Interviewer: What is the target, and where does the binder sit?

Designer: It's a GCN5 family acetyltransferase from a Chloroflexota bacterium. The site spans an acidic helix and neighbouring strands and loops. All structures and binding effects here are computed, not measured, and may be mistaken.

Interviewer: Here is the target sequence: MTEITTNRLVLRKAITETEKNSLVSLLNDWDVARWLTNVPYPYTYNDLEDYLLISGSNELDLNIFINDQIIGRVGLTYDKEDNYYDLGYFLGKDFWSKGYATEASESLLNYALDNLDSPKIKSGYFIDNIRSGNTLKKLGFKEIGIKKWYSLANKKEMDLMLMVL

And the starting minibinder, 89 residues long: QVNSSSRKEALAKIKKEIEELIQEAKENGEISDEDFNELKQLARAASNGKFGEEDRKKLKAIASKLSDDFKTRFIEPLIRYRALVREEQ

Backbone model:
């Protein structure tokens, strides 16, 4: 079972029912959900349960904790068709601008580089999400082009900046 | 009007993708004929907006038999499909 400890954070798979409800509350926030590629709004407990039902076997898809409080998730999802891992993350709005996204993502990326065989890593952000763009650039990602992506929360196609590490 | 047409096209594309993944799992021997038929029924229930708690339990039982690679490839299409079906409300 993957568990990663950083200076301030613990990244782990295990999650209680109380922590699931906290995650739903973090995601059921328009300012959060609108920037995520695969999160509907409103976001419900059943949406989280459906996600966990399938993704629960991905040992690189982890919950982010500070002082035993769940604050978000970070994960690497393997794309077999194109042979790369996709980095995704979110934090609840109250935890933005404290360096947590960079700290969590960098720790997971280092873990992946140590434990996977020369992984190719990509990510992306909706163009107007400047915060996410800046975080990814700090992590060393470079922008490589734009594609259209149907946003579940916004209910329309939006411009997604593709990034590679 | 235009959004409705675009959503129907997205639903059709994702439905085909899900059906292809289920077929691949059967051809690779990852699921039994019984599980294959049940996954098809679950996909039909999802497309008709009739996917409930009992269907989630059945999906969980079948998912436990799938390879991690297949589970990972299945997650994104499933999430998007259910969200697009829900938008009709």
């Amino acid at each position: 079972m993957t568990e990663i400890t950083t200076n301030r954070l613990v990244l782990r798979k295990a999650i209680t029912e109380t922590e699931k409800n906290s995650l739903v509350s973090l995601l059921n926030d328009w300012d959060v959900a609108r920037w995520l590629t695969n999160v509907p709004y409103p976001y419900t407990y059943n949406d989280l349960e459906d996600y966990l039902l399938i993704s629960g076997s991905n040992e690189l898809d982890l919950n982010i904790f500070i002082n035993d409080q769940i604050i978000g998730r970070v994960g690497l999802t393997y794309d077999k068709e194109d042979n790369y891992y996709d980095l995704g993350y979110f934090l609840g709005k109250d935890f933005w601008s404290k360096g947590y996204a960079t700290e969590a993502s960098e720790s997971l990326l280092n873990y992946a580089l140590d434990n996977l065989d020369s992984p190719k890593i990509k990510s992306g952000y909706f163009i107007d999400n400047i915060r996410s763009g800046n975080t990814l650039k700090k992590l060393g990602f470079k922008e490589i082009g734009i594609k259209k992506w149907y946003s579940l929360a916004n209910k329309k196609e939006m411009d997604l900046m593709l990034m590679v590490l | 009007q235009v959004n409705s047409s675009s959503r129907k096209e997205a639903l059709a594309k994702i439905k085909k993708e899900i059906e292809e993944l289920i077929q691949e799992a059967k051809e690779n021997g990852e699921i039994s004929d019984e599980d294959f038929n049940e996954l098809k029924q679950l996909a039909r229930a999802a497309s008709n907006g009739k996917f409930g708690e009992e269907d989630r339990k059945k999906l969980k039982a079948i998912a436990s038999k799938l390879s991690d690679d297949f589970k990972t490839r299945f997650i994104e299409p499933l999430i998007r499909y259910r969200a697009l079906v829900r938008e009709e409300q």

Each mutant alters the working design, the best binder so far, and is compared with it. Does K71V/R80T/E87M favour binding or disfavour it?

Designer: The prediction disfavours it, leaving no reliable bound arrangement. All three positions are in the binder's helix 4. K71 only grazes the target, but R80 hydrogen-bonds to target T37, N38 and Y150, and E87 also bonds to Y150. Shorter threonine and nonpolar methionine probably can't maintain that network, though the blame can't be divided. The starting design stays.

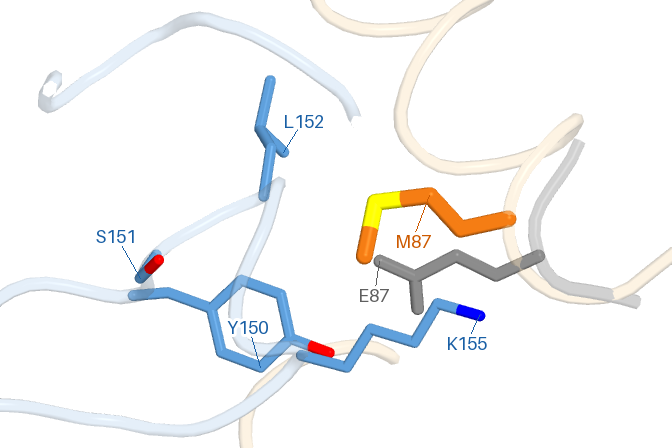
E87M near target Y150, L152 and K155, with the old side chain gray, the new one orange and target residues blue. The close-ups each come from a single predicted structure, whose polar contacts are dashed; the text counts only contacts that most of the models share.

Interviewer: Does R56A/R82F improve binding, or is it a liability?

Designer: It's a predicted liability, again without a dependable placement, so it's dropped. R56 in helix 3 and R82 in helix 4 both form salt bridges with target D50. Removing both positive charges plausibly leaves that acid without a partner.

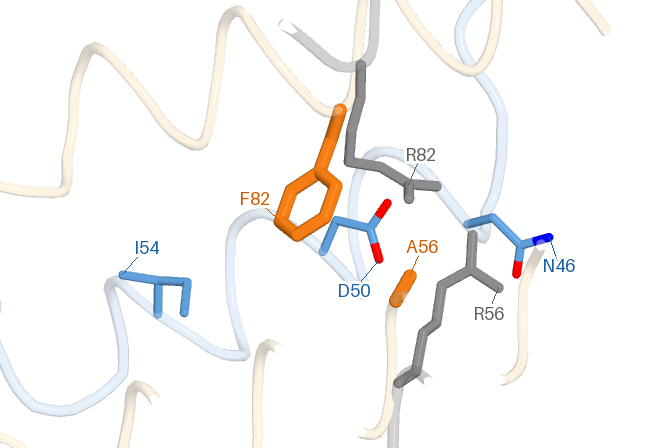
R56A/R82F laid onto the earlier design's pose, beside target N46, D50 and I54.

Interviewer: Does R80F/R82K weaken binding?

Designer: No, it's predicted to strengthen it, and this becomes the working design. K82 preserves the salt bridge to target D50. F80 gives up arginine's hydrogen bonds but still lies against target N38 and W149, and adds L152. An aromatic ring may suit that partly hydrophobic patch, although the lysine could contribute too.

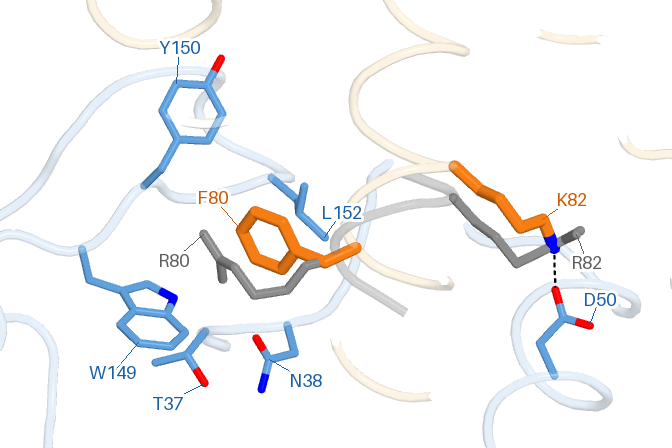
R80F/R82K with target N38, D50, W149 and L152.

Interviewer: How does A63V/R86E alter the way the binder recognises the target?

Designer: Modelled recognition worsens, so neither is kept. V63, in helix 3, only brushes target I54. R86, in helix 4, rests on target P40, hydrogen-bonds to the P42 backbone and pairs with D47. Glutamate loses all that and puts a negative charge near D47, making repulsion a likely cause.

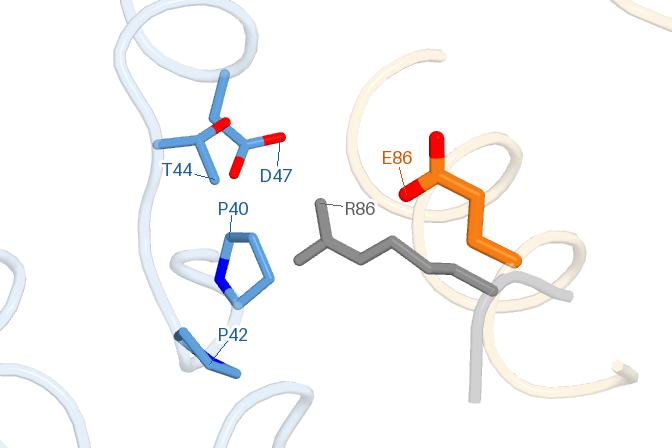
R86E near target P40, P42 and D47.

Interviewer: Does N3T/D69E/I79R/R86N disrupt the binder's association with the target?

Designer: Yes, predicted association is badly disrupted, with no credible pose, and the mutant is discarded. N3, in the opening loop, has no steady contact, while D69 in helix 4 touches target K80. The likelier culprits are I79R, which puts a charge where isoleucine meets target D50 and hydrophobic I54, and R86N, which removes a partner for target D47.

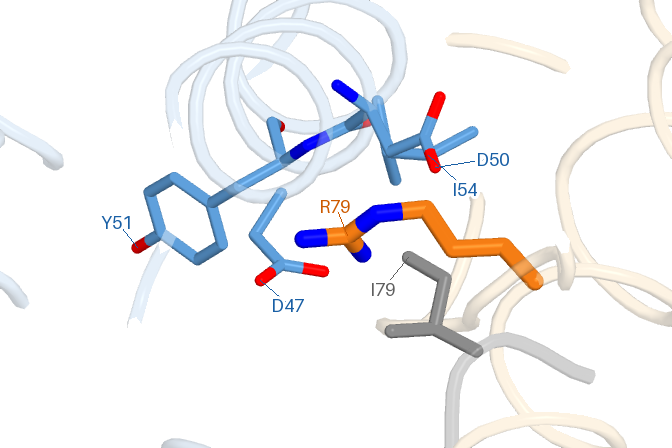
I79R among target D47, D50, Y51 and I54.

Interviewer: Does N3D/R7L/F51Y/E87N favour binding or disfavour it?

Designer: The prediction favours it, and all four carry forward. N87 trades glutamate's hydrogen bond with target Y150 for one to the L152 backbone, staying against K155. In helix 1, L7 touches target Y150 as arginine did, now with a wholly nonpolar side chain. The binder's loop residues D3 and Y51 skim target K155 and D50, respectively. The new backbone bond may help, but nothing isolates it.

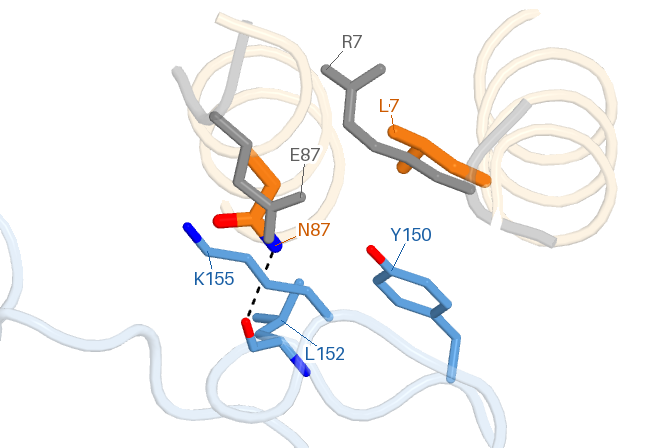
E87N and R7L beside target Y150, L152 and K155.

Interviewer: Does S6A/E9R/G52T improve binding, or is it a liability?

Designer: Neither; it's predicted to be about neutral, so the working design stands. In helix 1, A6 keeps serine's contact with target E157 and adds Y150, while R9 turns a like-charge encounter with E157 into a salt bridge. T52, in a loop, makes no lasting contact. Those apparent gains don't explain the flat result.

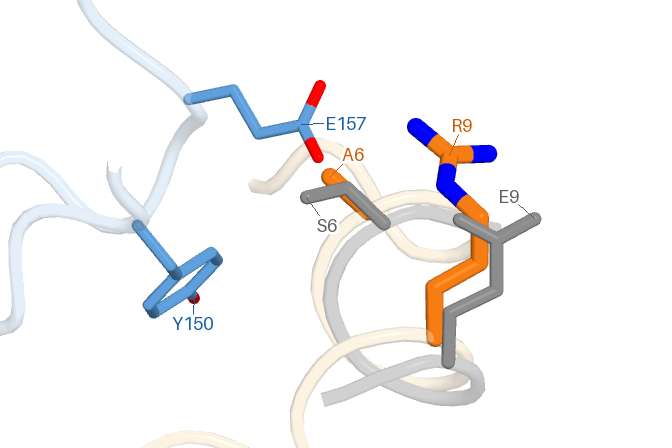
S6A/E9R near target Y150 and E157.

Interviewer: Does T72I/F80V weaken binding?

Designer: Yes, it's predicted to, and we set it aside. In helix 4, T72 only grazes target I54; isoleucine extends that light contact to S57, T77 and Y78. Meanwhile, V80 hardly reaches target N38 and L152, where phenylalanine sits firmly. Valine may be too small for that space.

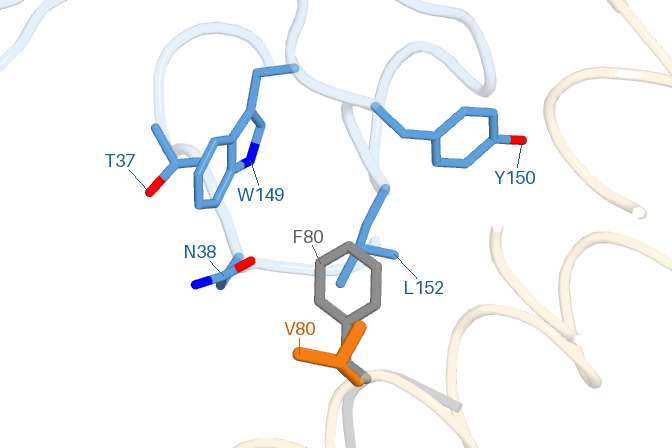
F80V with target N38, W149 and L152.

Interviewer: How does L7V/Y51A alter the way the binder recognises the target?

Designer: Recognition worsens in the prediction, so leucine and tyrosine stay. V7 still meets target Y150, but A51 loses tyrosine's faint touch on target D50, and binder F80 slips off target N38. Shrinking both side chains may loosen the fit or the binder's own fold.

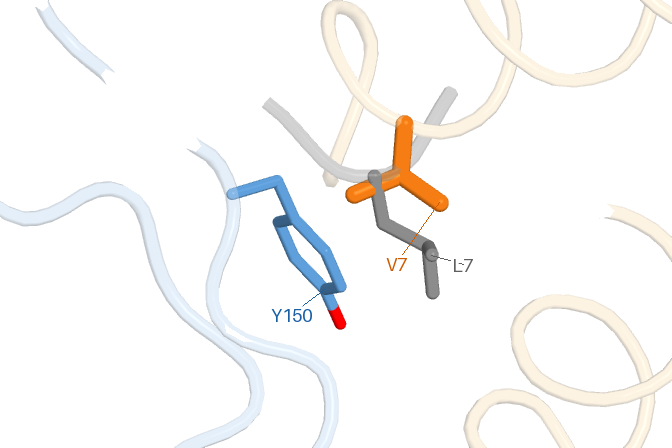
L7V beside target Y150.

Interviewer: Does S6A/L21A/E76Q disrupt the binder's association with the target?

Designer: No, modelled association is promoted, giving a new working design. A6 touches target E157 as serine did, and position 21 in helix 1 stays off the interface. Q76, in helix 4, keeps glutamate's contact with target I54. The contacts offer little explanation, though shedding a negative charge beside a hydrophobic residue on an acidic helix could help.

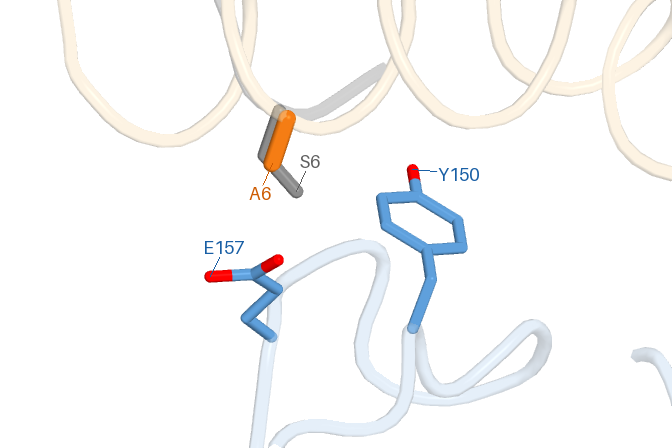
S6A near target Y150 and E157.

Interviewer: Does A6Y/D69Y/K71T/N87L favour binding or disfavour it?

Designer: It's strongly disfavoured in the prediction, with no trustworthy pose, and none is retained. K71 now hydrogen-bonds to target S57, and N87 to the target's L152 backbone. Threonine is probably too short for the first bond, and leucine's side chain can't make the second. The bulky tyrosines might also crowd target E157 and K80.

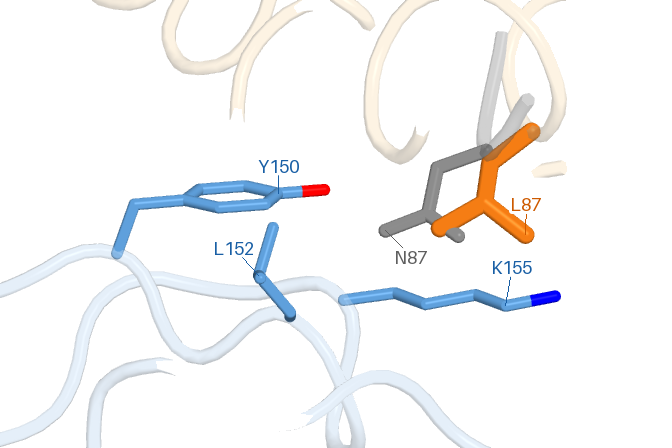
N87L laid onto the earlier design's pose, near target Y150, L152 and K155.

Interviewer: Does D3E/R56H improve binding, or is it a liability?

Designer: It's a computed liability and isn't adopted. E3 touches target K156 just as aspartate does. H56 meets target E49, D50 and L53 and hydrogen-bonds to D50, but loses arginine's salt bridge and its contact with N46. Histidine is mostly uncharged, so charge may matter more here than extra neighbours.

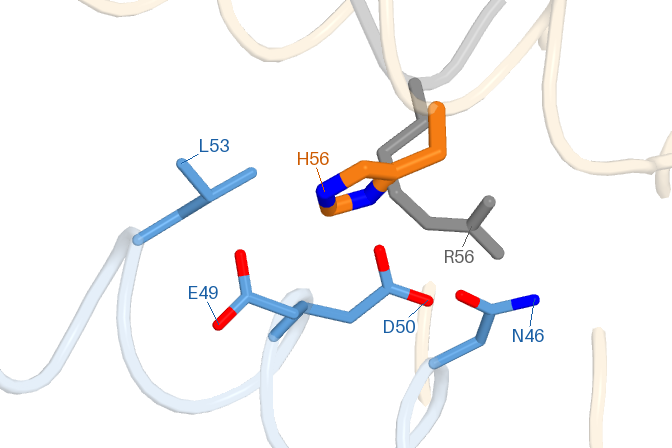
R56H among target N46, E49, D50 and L53.

Interviewer: Does A6I/Q76E/R86K weaken binding?

Designer: Yes, predicted binding weakens, so the working design is unchanged. I6 still touches target E157, and E76 still touches target I54, though its negative charge returns. K86 holds none of arginine's contacts with target P40, P42 and D47. That suggests position 86 needs arginine's reach and flat, hydrogen-bonding tip as well as its charge.

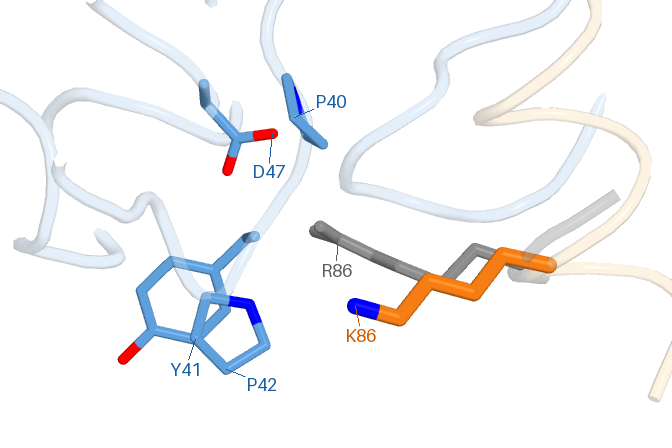
R86K near target P40, P42 and D47.

Interviewer: How does A61V/T72I alter the way the binder recognises the target?

Designer: Predicted recognition improves, and both enter the working design. I72 settles against target T77, whereas threonine only skims Y78. V61, in helix 3, makes no steady target contact. Elsewhere, binder Y51 gains a hydrogen bond to target D50, and R56 reaches target E49. T72I fared worse alongside F80V, which points toward V80 as the problem there, although the surrounding sequence also differs.

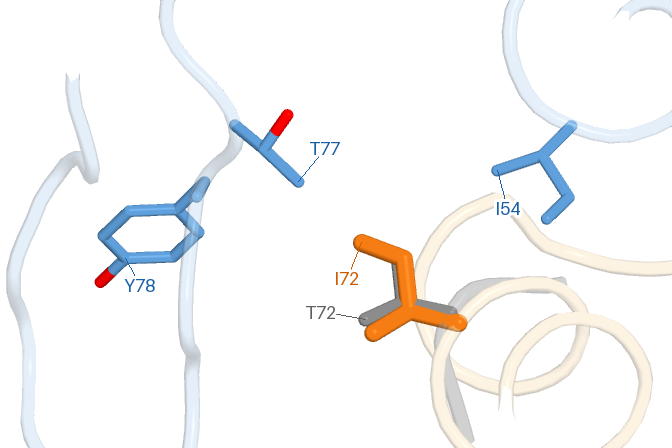
T72I beside target I54, T77 and Y78.

Interviewer: Does K15A/I75L/L84A disrupt the binder's association with the target?

Designer: Yes, the model has association suffering, so we pass over it. Position 15, in helix 1, is off the interface. In helix 4, L75 keeps isoleucine's contact with target I54 and adds L53, but A84 loses leucine's hold on target Y150 and scarcely reaches L152. That lost hydrophobic cover may be the cost, along with binder Y51's vanished bond to target D50.

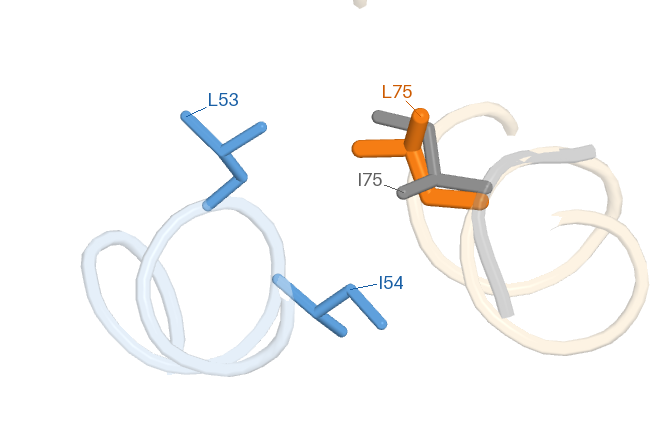
I75L against target L53 and I54.

Interviewer: Does I14M/I22A/E54A favour binding or disfavour it?

Designer: The prediction heavily disfavours it, and it's rejected. None of these positions steadily touches the target, before or after, so direct contacts don't explain it. Binder A10 does lose target Y150, and R56 loses target E49. Replacing two isoleucines in helix 1 and a glutamate in helix 3 may unsettle the fold that presents the binding surface.

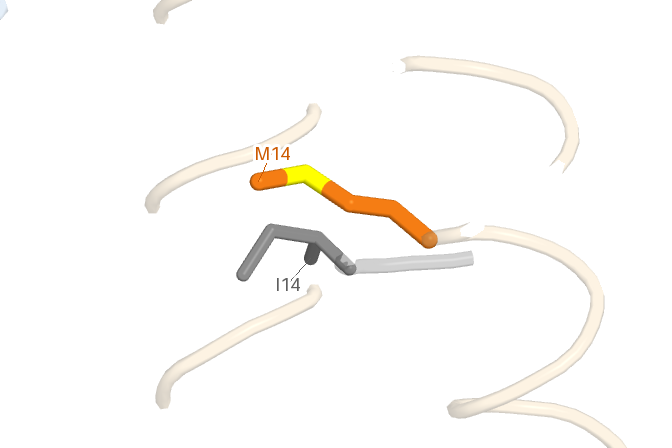
I14M, with no target residue close enough to be drawn.

Interviewer: Which design comes out best overall?

Designer: The one carrying N3D/S6A/R7L/L21A/F51Y/A61V/T72I/E76Q/R80F/R82K/E87N. It's predicted to bind far better than the start, with a confidently modelled interface.

Its sequence is: QVDSSALKEALAKIKKEIEEAIQEAKENGEISDEDFNELKQLARAASNGKYGEEDRKKLKVIASKLSDDFKIRFIQPLIFYKALVRNEQ

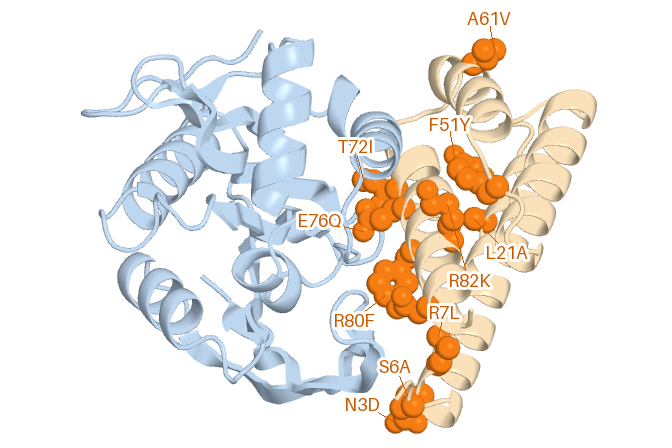
The final complex, with the target pale blue, the binder pale orange and side chains that differ from the start as orange spheres.

Interviewer: So what does this target want from a binder?

Designer: The predictions favour positive charge facing the target's D47 and D50: arginine at binder positions 56 and 86, and lysine or arginine at 82. They favour hydrophobic cover too, with binder L59, I75 and I79 over target L53 and I54, I72 against target T77, a large ring at 80 beside target N38, W149 and L152, and leucines at 7 and 84 on target Y150. Around these, binder Y51, K71 and N87 supply hydrogen bonds to target D50, S57 and the L152 backbone.

Since the substitutions come in groups, each preference is an inference. Still, the predictions argue against removing or reversing those positive charges, using even lysine at 86, shrinking 80 or 84, charging 79, or making 87 nonpolar. They also favour preserving the binder's I14, I22 and E54, which may support the interface without touching the target.